Scientist: How does a nanobody grip helices whose hydrophobic side chains lie among charged and polar ones? The target is a transcriptional regulator from Actinomycetes, possibly a single domain of it.

Target sequence: MPRNRLAVHKARIERAVGRTRAAHAGEGYAVVRQALAEALEDEGAGRVVPQVVDHLAMQISTGRANDGGQQAP

Starting nanobody: QVQLQESGGGSVQAGGSLRLSCVASGSGVDIFAADWYRQAPGKQRELVAGINFDDRTTYGDFVKGRFTISRDNAKNTVYLQMDSLKPEDTAVYYCAAVILSPEVPEGLYWGHGTQVTVSS

Folding the sequences together gives this model.
Amino acid sequence: MPRNRLAVHKARIERAVGRTRAAHAGEGYAVVRQALAEALEDEGAGRVVPQVVDHLAMQISTGRANDGGQQAP
Amino acid sequence: QVQLQESGGGSVQAGGSLRLSCVASGSGVDIFAADWYRQAPGKQRELVAGINFDDRTTYGDFVKGRFTISRDNAKNTVYLQMDSLKPEDTAVYYCAAVILSPEVPEGLYWGHGTQVTVSS
């Protein structure tokens, strides 16, 4: 991916993460992941690989299940 | 190809300190977000600390202010400063990172781990 397109791609992911955190931080993983996927699509970054979406959603939800325990669906 | 390499592990007495480093190597590498995890024998892997693109941080409850995650983007390096270490901190510590790069597939990458051993 060209470097200028990469910078646009990064900014889209950054905005999607920020929106999701503002609206859903600390909510269960399944809710956060769905919201993040929708925010990514809305920002034009709907093609982010699933493993990255999974991981970023886990980071956003961690504030409620951050002790190594499993978050509820 | 991207490689994450942890360093800074070792043996220390309780109350001591260690600083772990995780270096991302590869052409055009950019760390978007990173975490430290740990795993002791017979236990599940658990989140120690995370840092996002905007430097917001998250810590596992057991950390209780004793550890600090940070990073140096110019060096593609993530750090974990570990103070007031306890024997229960004994584990293999792993770095994980979301990498965005023109040169490699975006993805979640893991290091191979570094052993931390804390003696009473």

Colleague: It has to cover the greasy surface while finding partners for the polar groups. Every structure and outcome here is a computed prediction, with no assay behind it. Numbering runs sequentially along each chain, not by an antibody scheme.

Scientist: What does R56W in the binder's CDR2 do?

Colleague: It is computed to be favorable and becomes the best design so far. The arginine sat against the target's R21, positive beside positive. As the pose shifts, tryptophan covers target R21, I60, G63 and G69 and hydrogen-bonds to the G69 backbone. Less repulsion and broader packing probably both help.

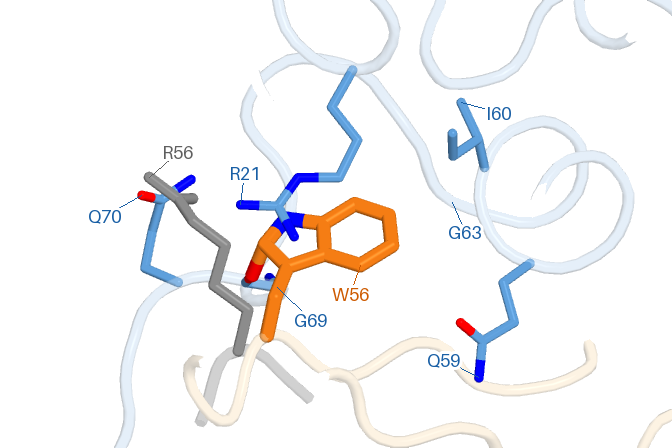
R56W, old side chain gray and new orange, with target R21, I60, G63 and G69 in blue. The close-ups each come from a single predicted structure, whose polar contacts are dashed; the text goes by what most predictions agree on, which may be fewer bonds.

Scientist: Building on that, what about T57N in CDR2 with L100D in CDR3?

Colleague: The pair is computed to be unfavorable. N57 reaches target Q70. D100 forms a salt bridge with target K10 but gives up leucine's contact with I13, while the binder's D30 loses its own bridge to K10. The charge may merely displace an existing partner.

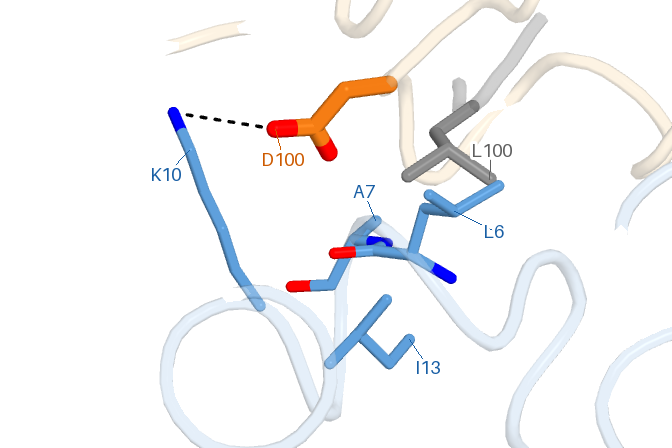
L100D with target L6, A7, K10 and I13.

Scientist: And D30N in CDR1 with F53P in CDR2?

Colleague: That round is computed to be strongly unfavorable. N30 loses the bridge to target K10. Phenylalanine lay across target E14 and V17, whereas proline reaches only E14 and may also constrain the loop.

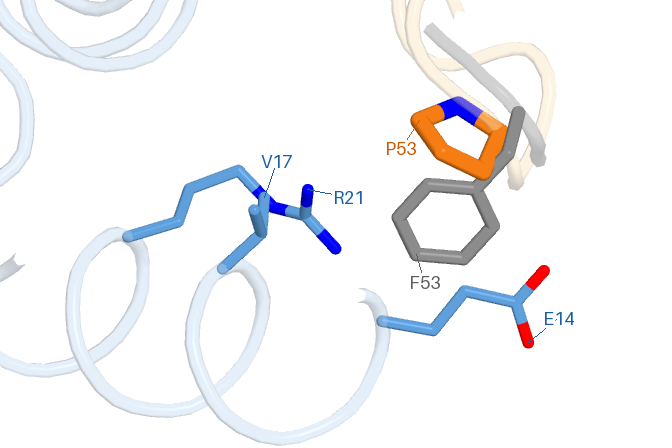
F53P with target E14, V17 and R21.

Scientist: How does L108F in CDR3 fare?

Colleague: It is computed to be neutral, so leucine stays. The ring adds target Q51 to the existing H55 contact, but the binder's D35 loses hold of H55, perhaps cancelling the gain.

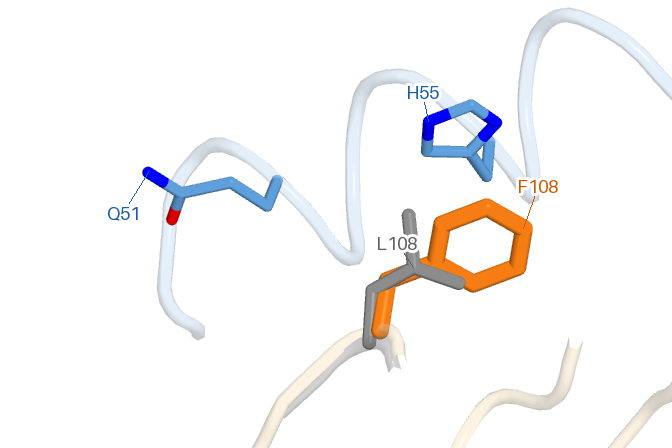
L108F with target Q51 and H55.

Scientist: Suppose CDR2 takes D54H and W56L.

Colleague: Together they are computed to be unfavorable. Histidine loses aspartate's salt bridge to target R21, and leucine keeps only R21 among tryptophan's partners. Either loss could be responsible.

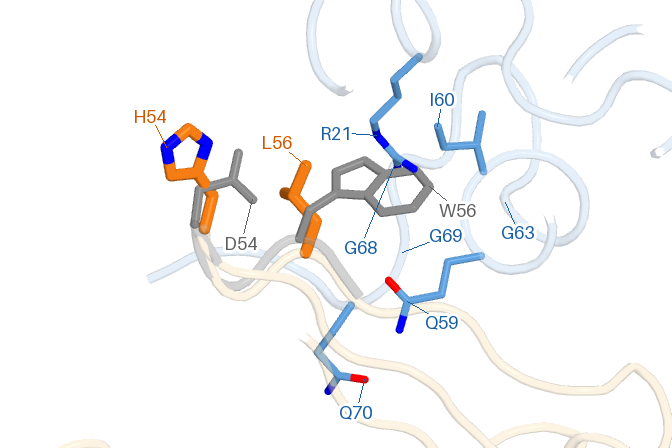
D54H and W56L with target R21, I60, G63 and G69.

Scientist: What about D54Y alone?

Colleague: The swap is computed to be highly unfavorable. Tyrosine abandons the bridge to target R21 and only grazes E14 and G18, while the binder's N52 and W56 lose contacts too. The small acid appears to anchor this loop.

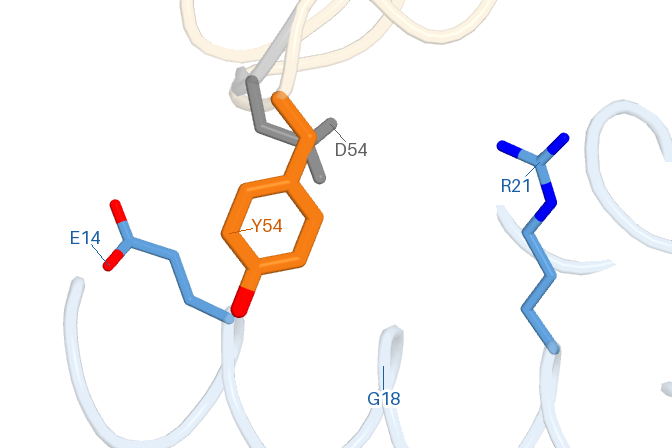
D54Y with target E14, G18 and R21.

Scientist: Does T58S in CDR2 matter?

Colleague: It is computed to make no real difference, and threonine remains. Threonine rests on target T62 and hydrogen-bonds to the T62 and G63 backbone, which serine hardly reaches. The contacts don't explain this tolerance.

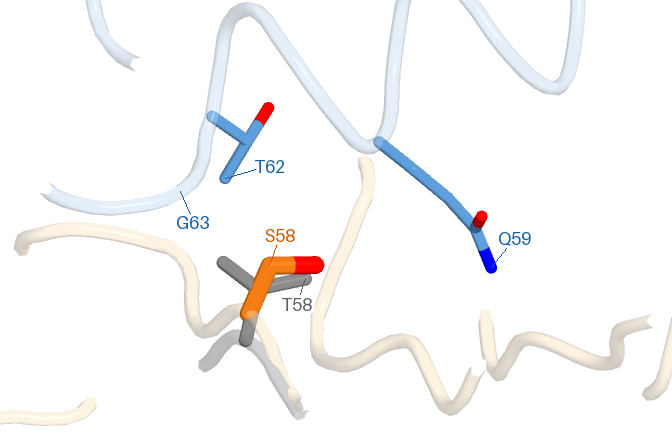
T58S with target Q59, T62 and G63.

Scientist: And D30G?

Colleague: This is computed to be neutral and is not kept. The bridge to target K10 disappears at no evident cost, suggesting that F53P did most of the earlier damage when paired with D30N.

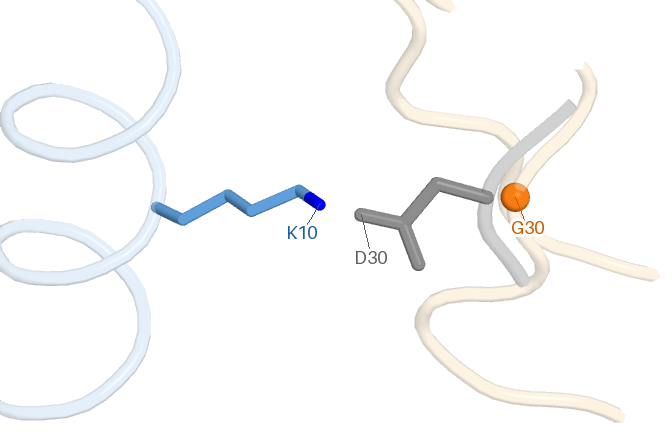
D30G with target K10.

Scientist: What happens with A33F and D35N in CDR1?

Colleague: The combination is computed to be favorable, giving a new best design so far. Alanine scarcely met the target, but phenylalanine sits against its V52, H55 and L56. N35 keeps aspartate's hydrogen bond to target Q59 and bonds to the H55 backbone. Filling a hydrophobic gap and removing a partly buried charge are both plausible reasons.

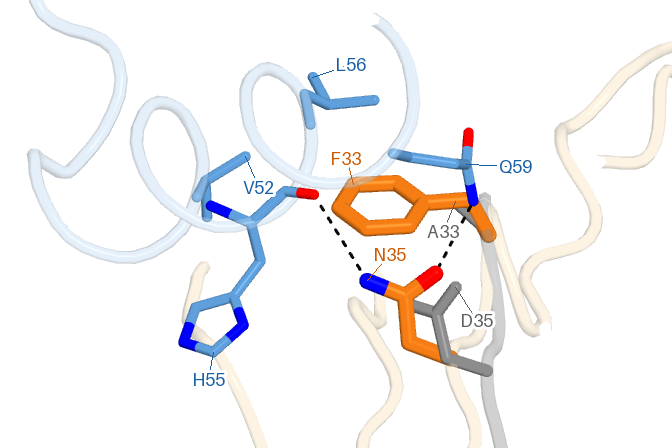
A33F and D35N with target V52, H55, L56 and Q59.

Scientist: On that design, what does P102N in CDR3 do?

Colleague: Its effect is computed to be negligible, so proline stays. Asparagine trades a backbone hydrogen bond with target M1 for contacts with P2 and R3, still touching L6. This end of the target seems accommodating.

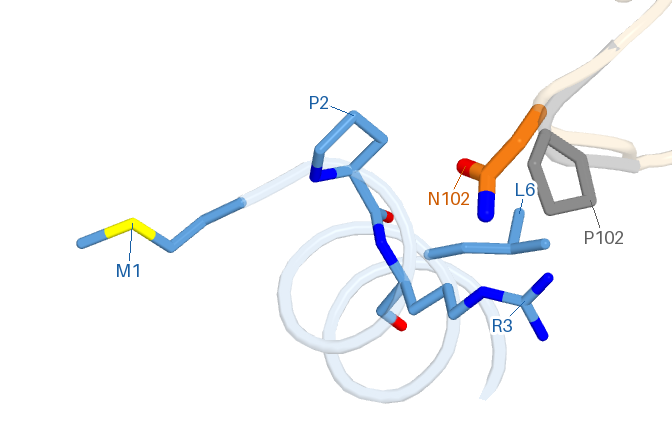
P102N with target M1, P2, R3 and L6.

Scientist: How about N52D with Y59L in CDR2?

Colleague: These swaps are computed to be unfavorable. Position 52 exchanges its hydrogen bond to target Q59 for a bridge to R21, while position 59 stays marginal. Since the binder's D54 already pairs with R21, another acid may add little, though Y59L could also be costly.

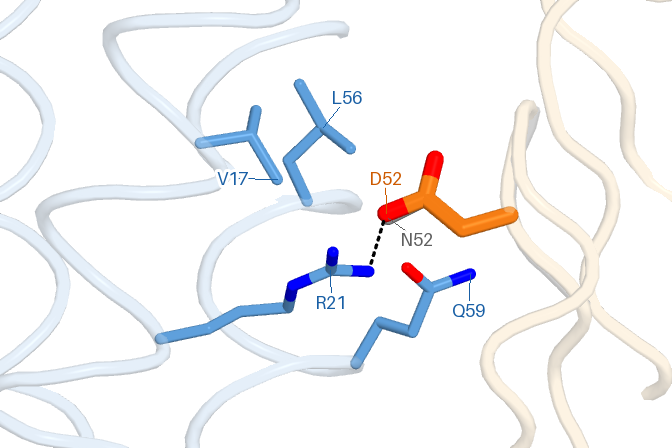
N52D with target R21 and Q59.

Scientist: And F33L with D54Y?

Colleague: They are computed to be unfavorable by a wide margin. The pose shifts, and leucine loses target V52. Tyrosine packs against target E14 and bonds to its backbone, but the R21 bridge is gone. D54Y was damaging alone, so leucine's share is unclear.

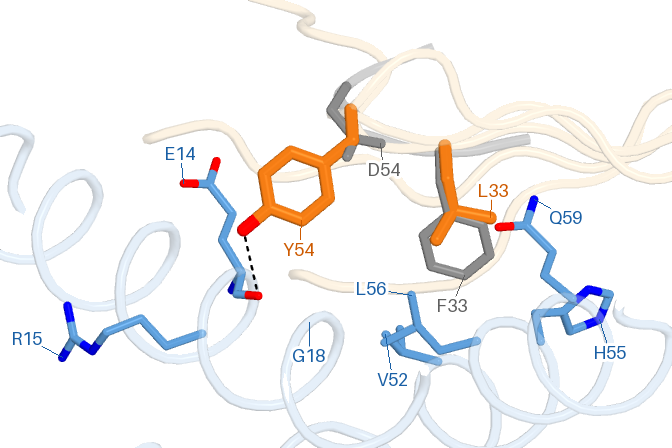
F33L and D54Y with target E14, V52, H55 and L56.

Scientist: What comes of D30E with V98F in CDR3?

Colleague: This round is computed to be favorable and becomes the best design so far. D30 had drifted to the edge of target K10, and the longer glutamate restores the salt bridge. F98 keeps valine's contact with target V52 and adds I13, spanning hydrophobic residues on two helices. Neither swap can be credited separately.

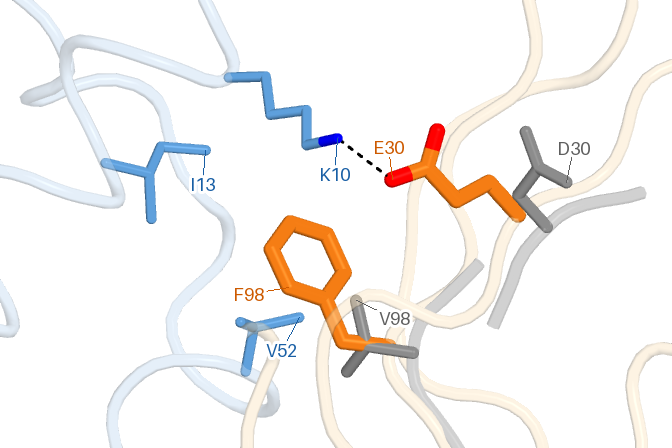
D30E and V98F with target K10, I13 and V52.

Scientist: From there, what about E30I and F33I?

Colleague: The result is computed to be unfavorable. I30 touches target K10 without pairing with its charge. I33 keeps target L56 but loses V52 and H55, presumably lacking the ring's reach.

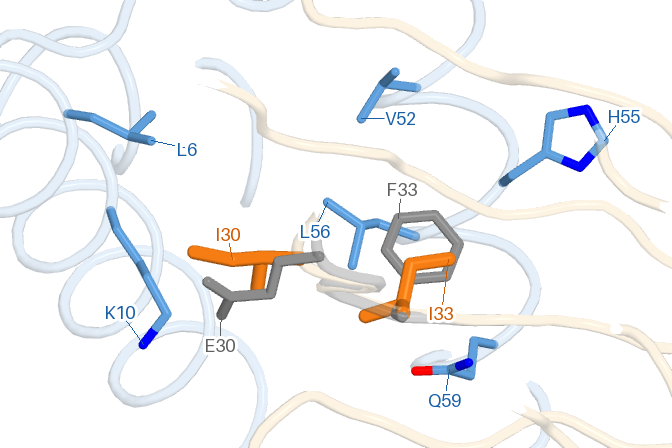
E30I and F33I with target K10, V52, H55 and L56.

Scientist: And L100Y?

Colleague: Tyrosine is computed to be unfavorable there. It adds target H9 to leucine's L6 and K10, but the binder's E30 and P102 each lose a packing contact. The larger ring may crowd its neighbors.

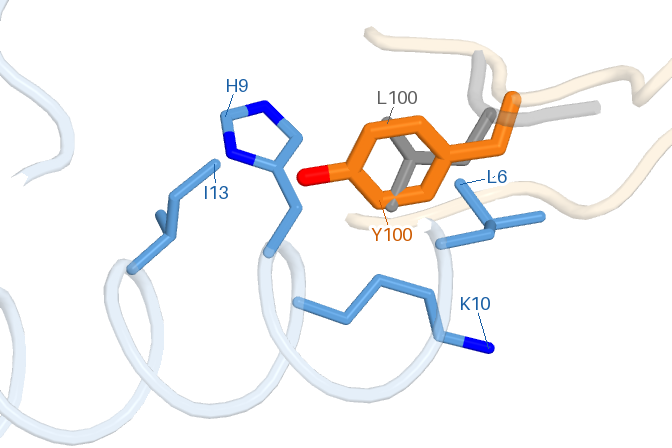
L100Y with target L6, H9 and K10.

Scientist: What of E30L with F33H?

Colleague: That pair is computed to be markedly unfavorable. Leucine cannot form the bridge to target K10. Histidine loses target V52 and hydrogen-bonds to Q59, while the binder's N35 and I51 lose their bonds to it. A polar ring may disrupt that network.

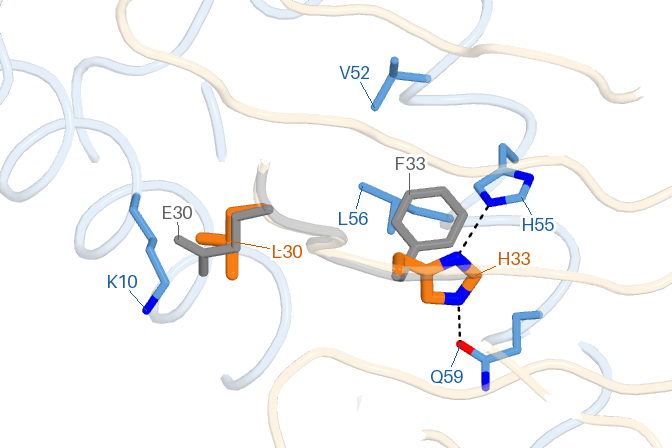
E30L and F33H with target K10, V52, H55, L56 and Q59.

Scientist: Suppose F33A and W56R restore two starting residues.

Colleague: Reverting is computed to be unfavorable. Alanine withdraws from target V52, H55 and L56. Arginine gives up tryptophan's broad packing and again puts a positive charge beside target R21, consistent with the first round.

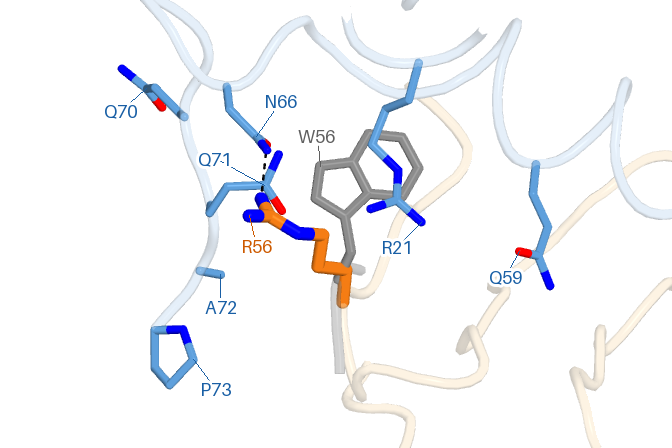
W56R with target R21, Q59 and Q70.

Scientist: How does F33V fare with G107W in CDR3?

Colleague: The two are computed to be unfavorable. Tryptophan reaches target V49 and Q51, where glycine offered almost nothing, but valine keeps only L56 of phenylalanine's partners. Extra contact at the rim may not repay a gap in the middle.

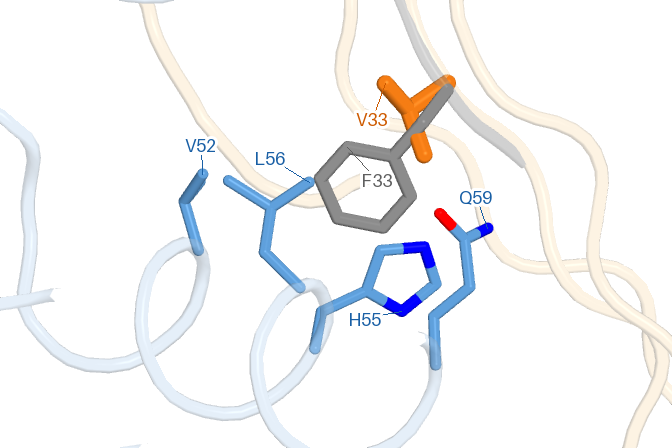
F33V with target V52, H55 and L56.

Scientist: And F53V with T58Q?

Colleague: This is computed to be very unfavorable. Valine loses target V17, as proline did, and glutamine loses threonine's bonds to the target's T62 and G63 backbone. Serine was tolerated at 58, which points toward the missing ring, although glutamine's bulk could contribute.

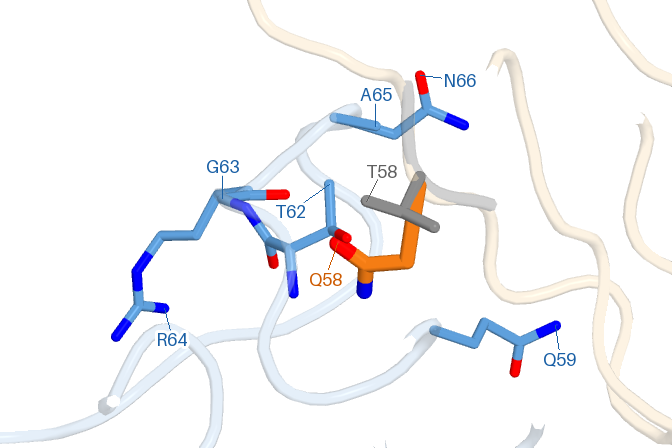
T58Q with target Q59, T62 and G63.

Scientist: Which design comes out best overall?

Colleague: The one carrying D30E, A33F, D35N, R56W and V98F. It is computed to be far more favorable than the start, with a confidently predicted interface.

Final nanobody: QVQLQESGGGSVQAGGSLRLSCVASGSGVEIFFANWYRQAPGKQRELVAGINFDDWTTYGDFVKGRFTISRDNAKNTVYLQMDSLKPEDTAVYYCAAFILSPEVPEGLYWGHGTQVTVSS

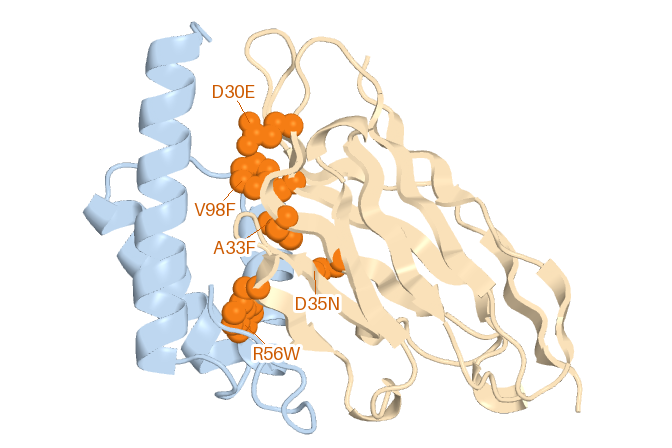
The final complex, with the target pale blue, the binder pale orange and side chains that differ from the start as orange spheres.

Scientist: So what does this target want from a binder?

Colleague: The predictions favor aromatic rings over its hydrophobic helix surfaces: binder F33 on V52, H55 and L56, F98 between I13 and V52, and F53 on V17, though the evidence for all three comes from paired swaps. Around target R21, they favor tryptophan at binder position 56 and aspartate at 54, each supported by a single swap. They also favor neutral hydrogen-bonding side chains at 35 and 52 for target Q59, and leucine at 100. Glutamate at 30 suits target K10, although the earlier aspartate was dispensable, and positions 102 and 108 allow some latitude.

The predictions argue against a positive charge beside target R21, losing the acid at binder position 54, smaller or polar side chains at 33, shrinking 53, and tyrosine or aspartate at 100. A new contact seems to help little when it displaces an existing one.